# Nanobody designs against a Pseudomonas Hpt domain-containing protein

The target is an Hpt domain-containing protein from Pseudomonas: MVFFNRGCLEAVTKGERLAQYDLLAALLESGREDYAKLQVYLKKPDRTELREFSSKLRGVALVVGSEFLVKACVRLEKACASPDSNLEQIYRDGHFLKFNMEVFERAISAELASRN

The starting nanobody, numbered sequentially along its chain: QVKLQESGGGLVQPGGSLRLSCASSVPVSSIDGMGWYRQAPGKQRELVAGINIGGITVYADSVKGRFTISRDDAKNTVFLQMNSLTTEDTAVYYCNAFYEEDDEINEYWGQGTQVTVSS

The predicted pose of the binder on its target:
């Protein structure tokens, strides 16, 4: 399993190196913004906000082939959608997503640094 | 219940090395995600190094090339080898892990171990 898939990145950008760099930079910036939003949401969790947040992020994660981030998003979406889930389960899945977002940021930052 | 026990912290001179250990009460090969965090005085906690269930590793830019996270399945332990230490590495280091049980993900933290880099 990978934090993002270079084959997916190449497919979306049609193999153009500048486009890949720009996409990675955009992913890093938006990822940091979304991370900050998640931290706020976790202080007072709202099922609708978290479900929408994780659904949007899952779409991004699928495009770049981040299997671990997809898994974390799916878990939080399911917890928010299930009438049987309590706030403690939502909180735990939210923190798991937070961890995977931190890991994703490190992976994207490292890839950008390797490309100058 | 999962328990994480950190060890290996202490006082070291700049340029020195330390190896932190995080012993787990469950197989580390089954942990869904694991990381070393640090918190320096007056700073926010940050992920220093992470390792996933597949064994893929990530690092903060500030430690890349100097720190290595590794997993020893036989010892049920995750390590952080820290080389070329500087005073900016002074912090409390925490082991963190996520473990899935019966379709529920749970988060665990160690107690923290102090690393001090000083002349």
């Amino acid at each position: 399993m990978v934090f993002f898939n270079r084959g997916c990145l190449e497919a979306v950008t049609k193999g153009e190196r500048l486009a890949q760099y720009d996409l990675l930079a955009a992913l890093l910036e938006s990822g940091r913004e979304d991370y900050a939003k998640l931290q706020v949401y976790l202080k007072k969790p709202d099922r609708t906000e978290l479900r929408e947040f994780s659904s949007k992020l899952r779409g991004v994660a699928l495009v770049v082939g981040s299997e671990f981030l997809v898994k974390a998003c799916v878990r939080l979406e399911k917890a928010c959608a299930s009438p049987d889930s309590n706030l403690e389960q939502i909180y735990r899945d939210g923190h798991f997503l937070k961890f995977n977002m931190e890991v994703f940021e490190r992976a994207i930052s490292a890839e950008l640094a390797s490309r100058n | 219940q999962v328990k994480l026990q950190e060890s290996g912290g202490g006082l070291v001179q700049p340029g020195g090395s330390l190896r932190l250990s995080c012993a787990s009460s469950v197989p580390v090969s089954s942990i869904d995600g694991m990381g070393w965090y640090r918190q320096a005085p007056g700073k926010q906690r940050e992920l220093v190094a992470g390792i996933n269930i597949g064994g893929i590793t990530v690092y903060a830019d500030s430690v890349k090339g100097r720190f290595t996270i590794s997993r020893d399945d036989a010892k049920n332990t995750v390590f952080l080898q820290m080389n070329s230490l500087t005073t900016e590495d002074t912090a409390v280091y925490y082991c963190n892990a996520f473990y899935e049980e019966d379709d529920e993900i749970n988060e665990y933290w160690g107690q923290g171990t102090q690393v001090t880099v000083s002349s």

All structures here are predictions, and every effect on binding is computed from them rather than measured.

## N52M

With N52M in CDR2 of the starting design, predicted affinity is much lower. The binder's Asn52 lies against the target's Phe3 and Phe68. Methionine keeps Phe3 and reaches Phe99 and Val103, but leaves Phe68, and the nanobody docks differently. These hydrophobic partners should suit methionine, so the altered pose may be the problem.

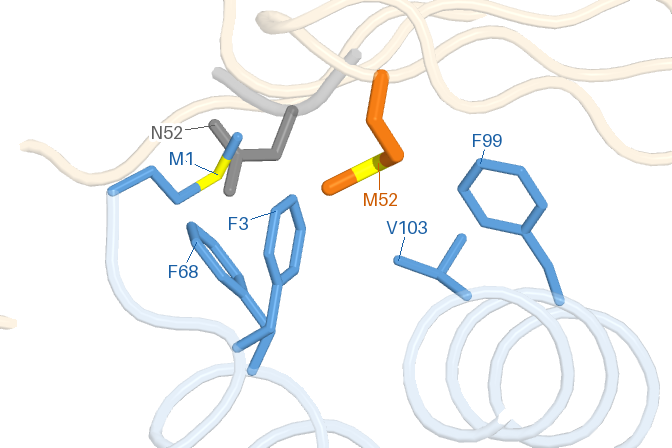
N52M beside target Phe3, Phe68, Phe99 and Val103, with the old side chain gray, the new one orange and target residues blue. These views use one predicted model apiece and draw its polar contacts as dashes; only those that persist from model to model count as bonds in the text.

## N106S and E107L

This CDR3 pair also gives much lower predicted affinity. The binder's Asn106 hydrogen bonds to and rests against target Arg92, which the shorter serine only grazes. Position 107 stays marginal as either glutamate or leucine. Farther away, binder Tyr37 loses its hold on target Glu102, while binder Tyr59 gains a backbone hydrogen bond to target Arg106. Neither mutation is tested separately.

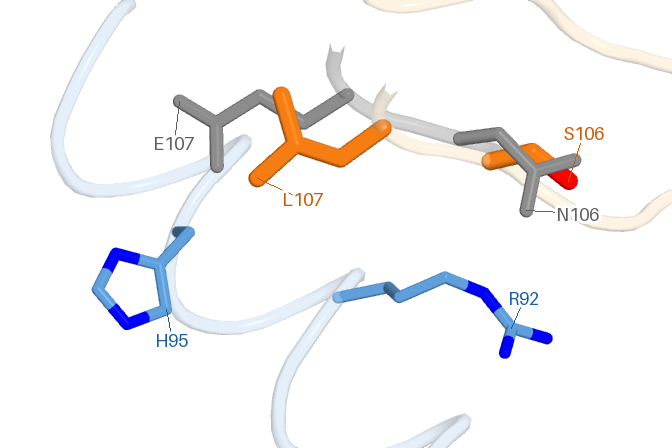
N106S and E107L near target Arg92 and His95.

## G35K and E100N

Predicted affinity falls sharply with G35K in CDR1 and E100N in CDR3. The binder's Glu100 forms salt bridges with target Lys71 and Arg75, and neutral asparagine keeps neither. The new Lys35 presses on target Phe99, which glycine hardly reaches. The pose shifts, and binder Tyr37 and Leu47 come away from target Glu102. Lost charge pairing and added bulk could both contribute.

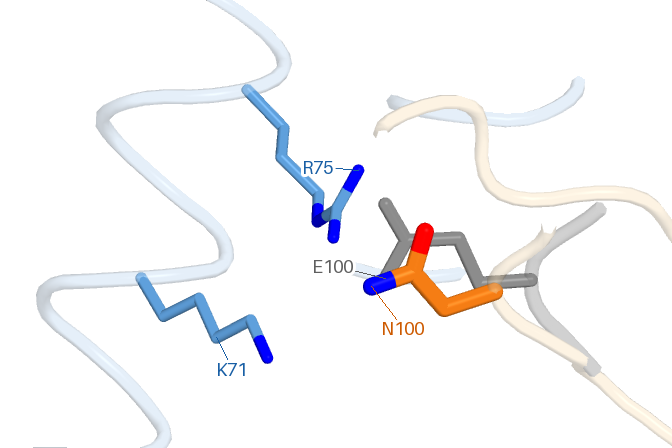
E100N with target Lys71 and Arg75.

## N96F and F98L

The design carrying N96F and F98L in CDR3 has far lower predicted affinity, and no reliable pose. In the starting design, binder Phe98 sits against the target's His95, Phe96 and Phe99, while binder Asn96 only brushes Phe99. Leucine may cover this aromatic patch poorly, or the new ring at 96 may crowd it.

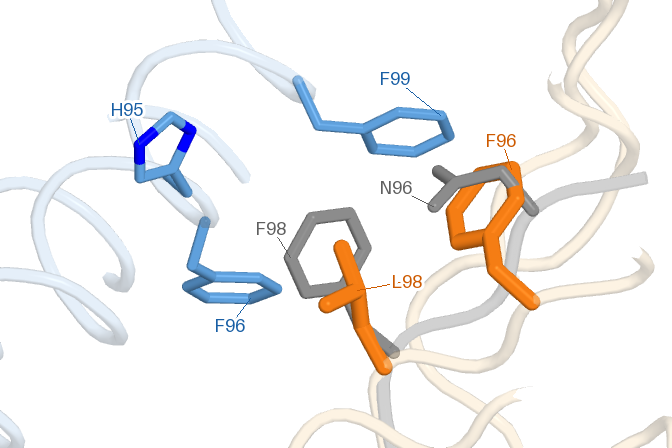
F98L and N96F by target His95, Phe96 and Phe99.

## G35F

On its own, G35F lowers predicted affinity greatly. The new CDR1 ring contacts target Phe96 and Phe99, but the nanobody takes a different pose. Lysine here also came with a displaced pose, which suggests that glycine's lack of a side chain lets the binder sit close to the target helix.

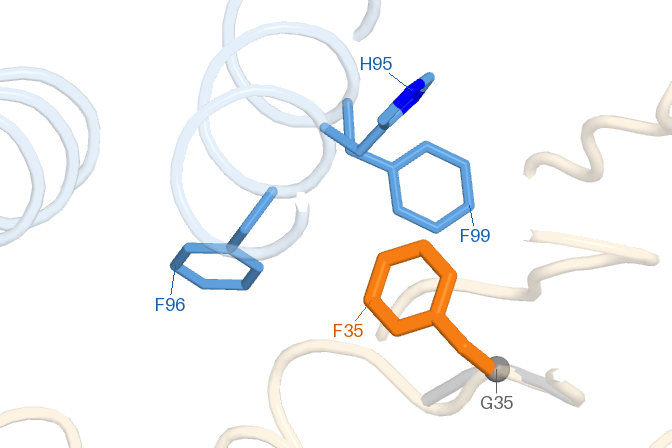
G35F near target His95, Phe96 and Phe99, with the old binder laid onto the new pose.

## G35D, N52D and Y59F

Together, these CDR1 and CDR2 mutations leave predicted affinity much lower, with no dependable placement of the binder. Binder Gly35 is close to target Phe99, and Asn52 touches target Phe3 and Phe68, so both aspartates would bring charge to a nonpolar surface, a plausible cost. Binder Tyr59 has only a faint contact with target Arg106 to lose.

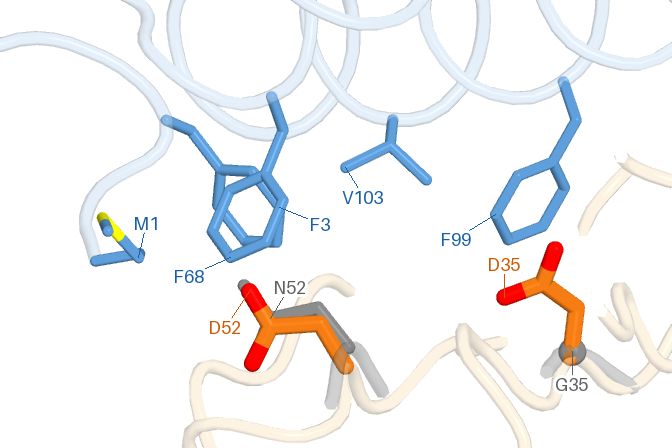
N52D and G35D near target Phe3, Phe68 and Phe99, with the variant laid onto the earlier design's pose.

## N106I

A large drop in predicted affinity follows N106I in CDR3. Isoleucine cannot make the asparagine's hydrogen bond to target Arg92 and finds no stable contact. The neighboring binder Ile105 loses its backbone hydrogen bond to Arg92, and binder Asp61 its bond to target Ser109. Taken with the serine design, this suggests that the reach and polarity of Asn106 help anchor CDR3.

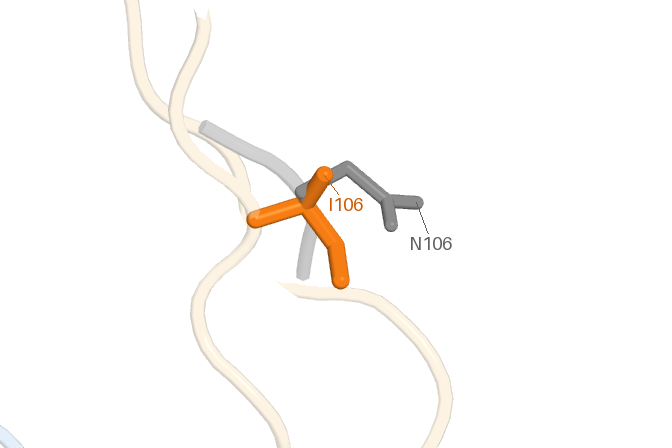
N106I, with the old binder laid onto the new pose and no target residue close enough to draw.

## G33N and I105L

Predicted affinity is far lower for G33N in CDR1 with I105L in CDR3, and the pose is uncertain. Binder Ile105 nestles among target Arg75, Arg92, Asp93 and Phe96, where leucine's different branching may fit badly. Alternatively, a side chain at binder position 33, just beside target Phe99, may obstruct docking.

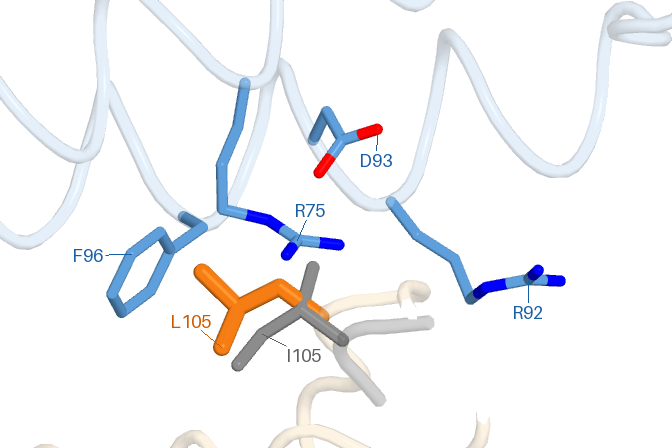
I105L among target Arg75, Arg92, Asp93 and Phe96, with the variant laid onto the earlier design's pose.

## E100G

E100G alone brings much lower predicted affinity, and the complex cannot be modelled with confidence. Glycine removes the carboxylate that pairs with target Lys71 and Arg75 and may also loosen CDR3. Since the asparagine design fared badly too, the negative charge is probably important. The starting design is still the running best.

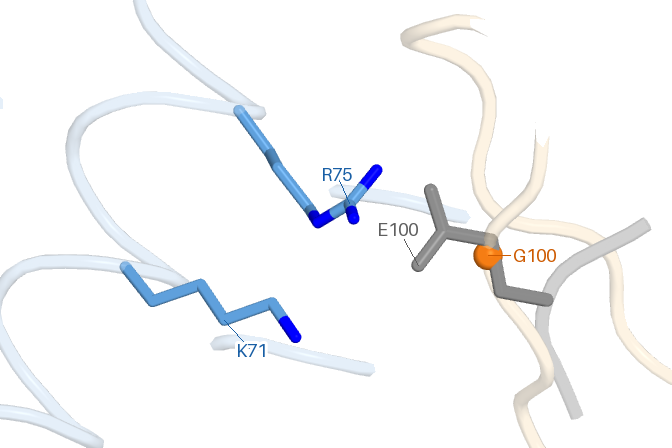
E100G with target Lys71 and Arg75.

## I56Y

Predicted affinity is higher with I56Y in CDR2. The binder's isoleucine touches only target Phe3, whereas tyrosine lies along Met1, Val2 and Phe3 and hydrogen bonds to the Met1 backbone. A ring with a polar tip appears to suit this end of the target chain, which offers both nonpolar side chains and free backbone groups. This design becomes the running best.

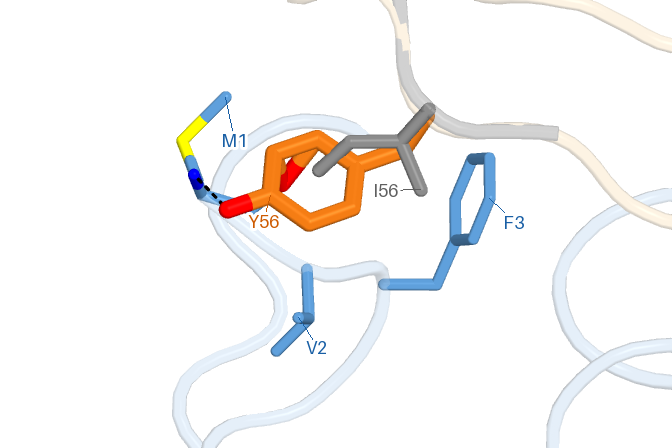
I56Y against target Met1, Val2 and Phe3.

## V58I

Adding V58I in CDR2 makes predicted affinity much lower than the running best's. Binder Val58 fits among target Phe3, Val103, Arg106 and Ala107. Isoleucine trades Phe3 and Ala107 for Glu102 as the pose shifts. Binder Tyr59 gains a backbone hydrogen bond to target Arg106, but binder Leu47 loses its own, and Tyr37 loses its bond to target Glu102. The site seems too tight for even one more carbon.

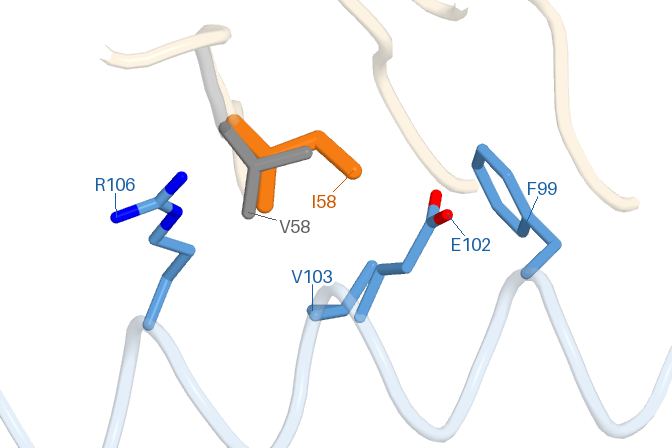
V58I near target Glu102, Val103 and Arg106, with the old binder laid onto the new pose.

## N52M, T57K and E104R

These mutations, two in CDR2 and one in CDR3, raise predicted affinity over the I56Y design, and all are carried forward. Binder Met52 now keeps target Phe3 and Phe68 while adding Phe99 and Val103. Lys57 makes no lasting contact, and binder Tyr56 lets go of target Met1 and Val2. Arg104 replaces a salt bridge to target Arg92 with a nearby like charge, normally a penalty.

Fuller hydrophobic packing at 52 is a plausible source of the gain, but it is not isolated. N52M alone did poorly in the starting design, so its effect appears to depend on the surrounding mutations.

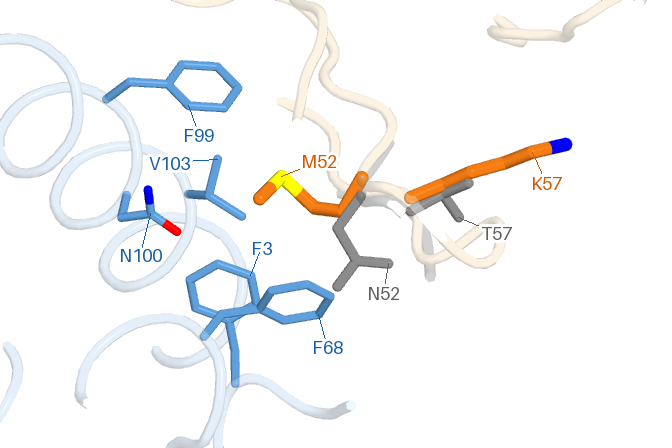
N52M and T57K near target Phe3, Phe68, Phe99 and Val103.

## G33W, I105F and N106R

G33W in CDR1, joined by I105F and N106R in CDR3, sends predicted affinity far below the running best's, and no trustworthy pose emerges. Tryptophan adds bulk beside target Phe99, and phenylalanine must fit where binder Ile105 meets target Arg75, Arg92, Asp93 and Phe96. Arginine puts a like charge where binder Asn106 hydrogen bonds to Arg92. Any of the three could be responsible.

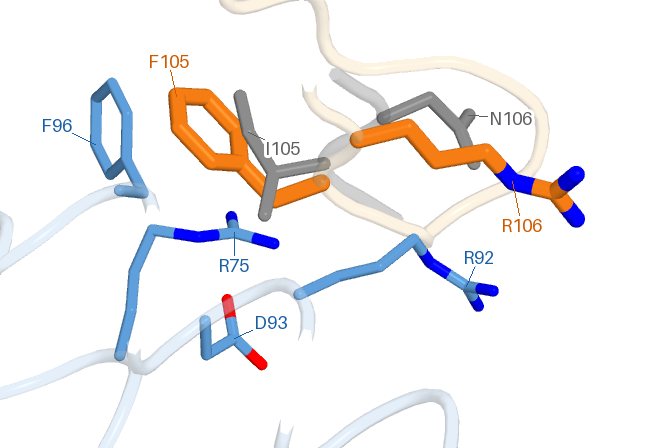
I105F and N106R near target Arg75, Arg92, Asp93 and Phe96, with the variant laid onto the earlier design's pose.

## Y56A and V58A

With both CDR2 positions cut to alanine, predicted affinity rises, giving a new running best. Binder Ala56 retains the contacts with target Phe3 and Phe68 that Tyr56 has at this stage. Ala58 keeps target Val103 and picks up Phe3, giving up Arg106 and Ala107, while framework Lys64 of the binder reaches target Ala110. Smaller side chains may let CDR2 settle closer, now that the tyrosine no longer lies along Met1 and Val2. The two mutations cannot be credited separately.

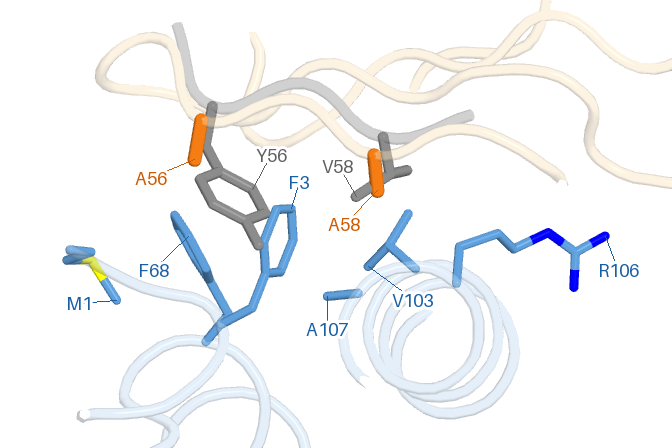
V58A and Y56A near target Phe3, Phe68, Val103, Arg106 and Ala107.

## A58Y, F98T and E107T

Predicted affinity is much lower with A58Y in CDR2 and F98T and E107T in CDR3, and the binder's placement is unreliable. Tyrosine is probably too large for the space binder Ala58 occupies by target Phe3 and Val103. Threonine at 98 removes the ring that covers target His95, Phe96 and Phe99. Binder Glu107 only skims His95, making it the least likely cause.

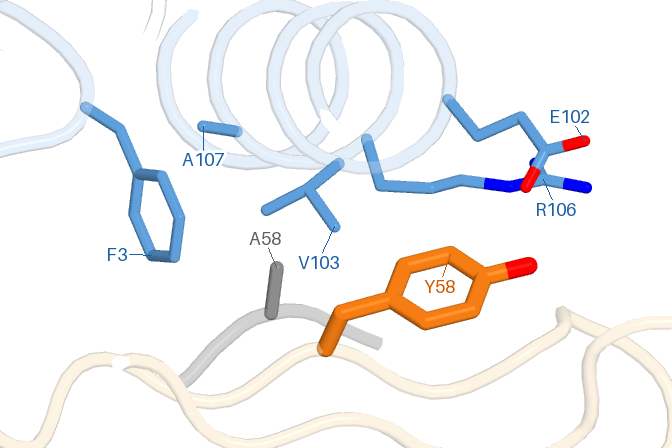
A58Y near target Phe3, Val103, Arg106 and Ala107.

## Y59E and R104E

Y59E in CDR2 with R104E in CDR3 leaves predicted affinity about the same, and neither is kept. Binder Glu104 restores the salt bridge to target Arg92, while Glu59, like tyrosine, hardly reaches target Arg106. Binder Ala58 moves from target Phe3 and Val103 to Arg106 and Ala107, and binder Lys64 leaves target Ala110. Either these changes offset the salt bridge, or the charge at 104 matters little.

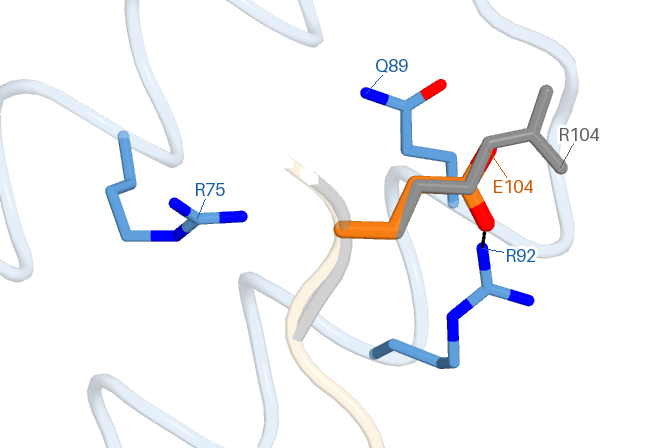
R104E near target Arg75, Gln89 and Arg92.

## D32L and M52N

Pairing D32L in CDR1 with M52N in CDR2 gives lower predicted affinity. Binder Leu32 still touches target Phe96 but cannot make the aspartate's salt bridge to target Lys71. Asn52 keeps only target Phe68 of methionine's hydrophobic partners. Binder Ala56 also leaves Phe68, and binder Ile105 slips from target Arg92 and Asp93. The lost charge pair and thinner packing may share the cost.

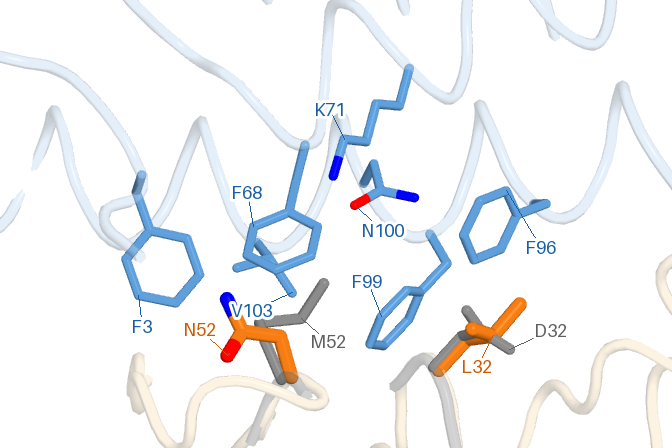
M52N and D32L near target Phe3, Phe68, Lys71, Phe96, Phe99 and Val103.

## The final design

The overall best is the Y56A and V58A design, which differs from the start by N52M, I56A, T57K, V58A and E104R. Its predicted affinity is far higher than the starting nanobody's, and its interface is modelled with confidence.

Its sequence: QVKLQESGGGLVQPGGSLRLSCASSVPVSSIDGMGWYRQAPGKQRELVAGIMIGGAKAYADSVKGRFTISRDDAKNTVFLQMNSLTTEDTAVYYCNAFYEEDDRINEYWGQGTQVTVSS

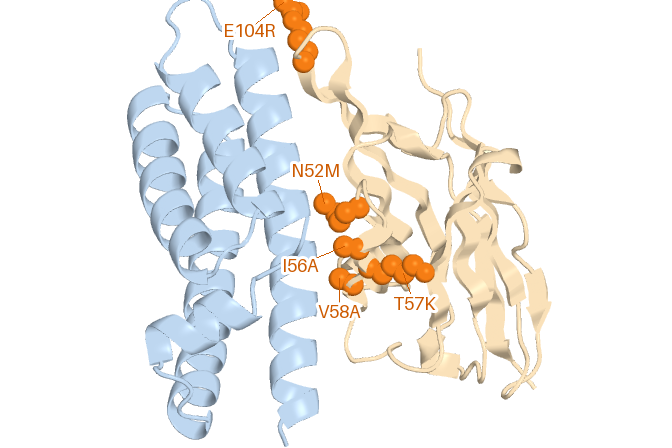
The whole final complex, with the target pale blue, the binder pale orange and side chains that differ from the start as orange spheres.

## What this target wants

The predictions favor a binder that covers the target's nonpolar face without crowding it. Binder Phe98 supplies a ring for target His95, Phe96 and Phe99, and Ile105 fits between target Phe96 and its charged neighbors. In CDR2, they favor Met52 across target Phe3, Phe68, Phe99 and Val103, together with small residues at 56 and 58. Methionine appears only in improvements that include other mutations, and tyrosine at 56 is helpful in the starting background.

Around this face, the models favor acidic side chains at binder 32 and 100, for target Lys71 and Arg75, and asparagine at 106 to hydrogen bond with target Arg92. Framework Tyr37 and Leu47 hold target Glu102 and Arg106, contacts that weaken in several poorer designs. Binder 104 seems to tolerate either charge.

The predictions argue against side chains at binder Gly35 and probably Gly33, anything larger than valine at 58, and loss of the charge at 100. Every design that replaces binder Phe98, Ile105 or Asn106 has much lower predicted affinity, though of these only Asn106 is tested alone.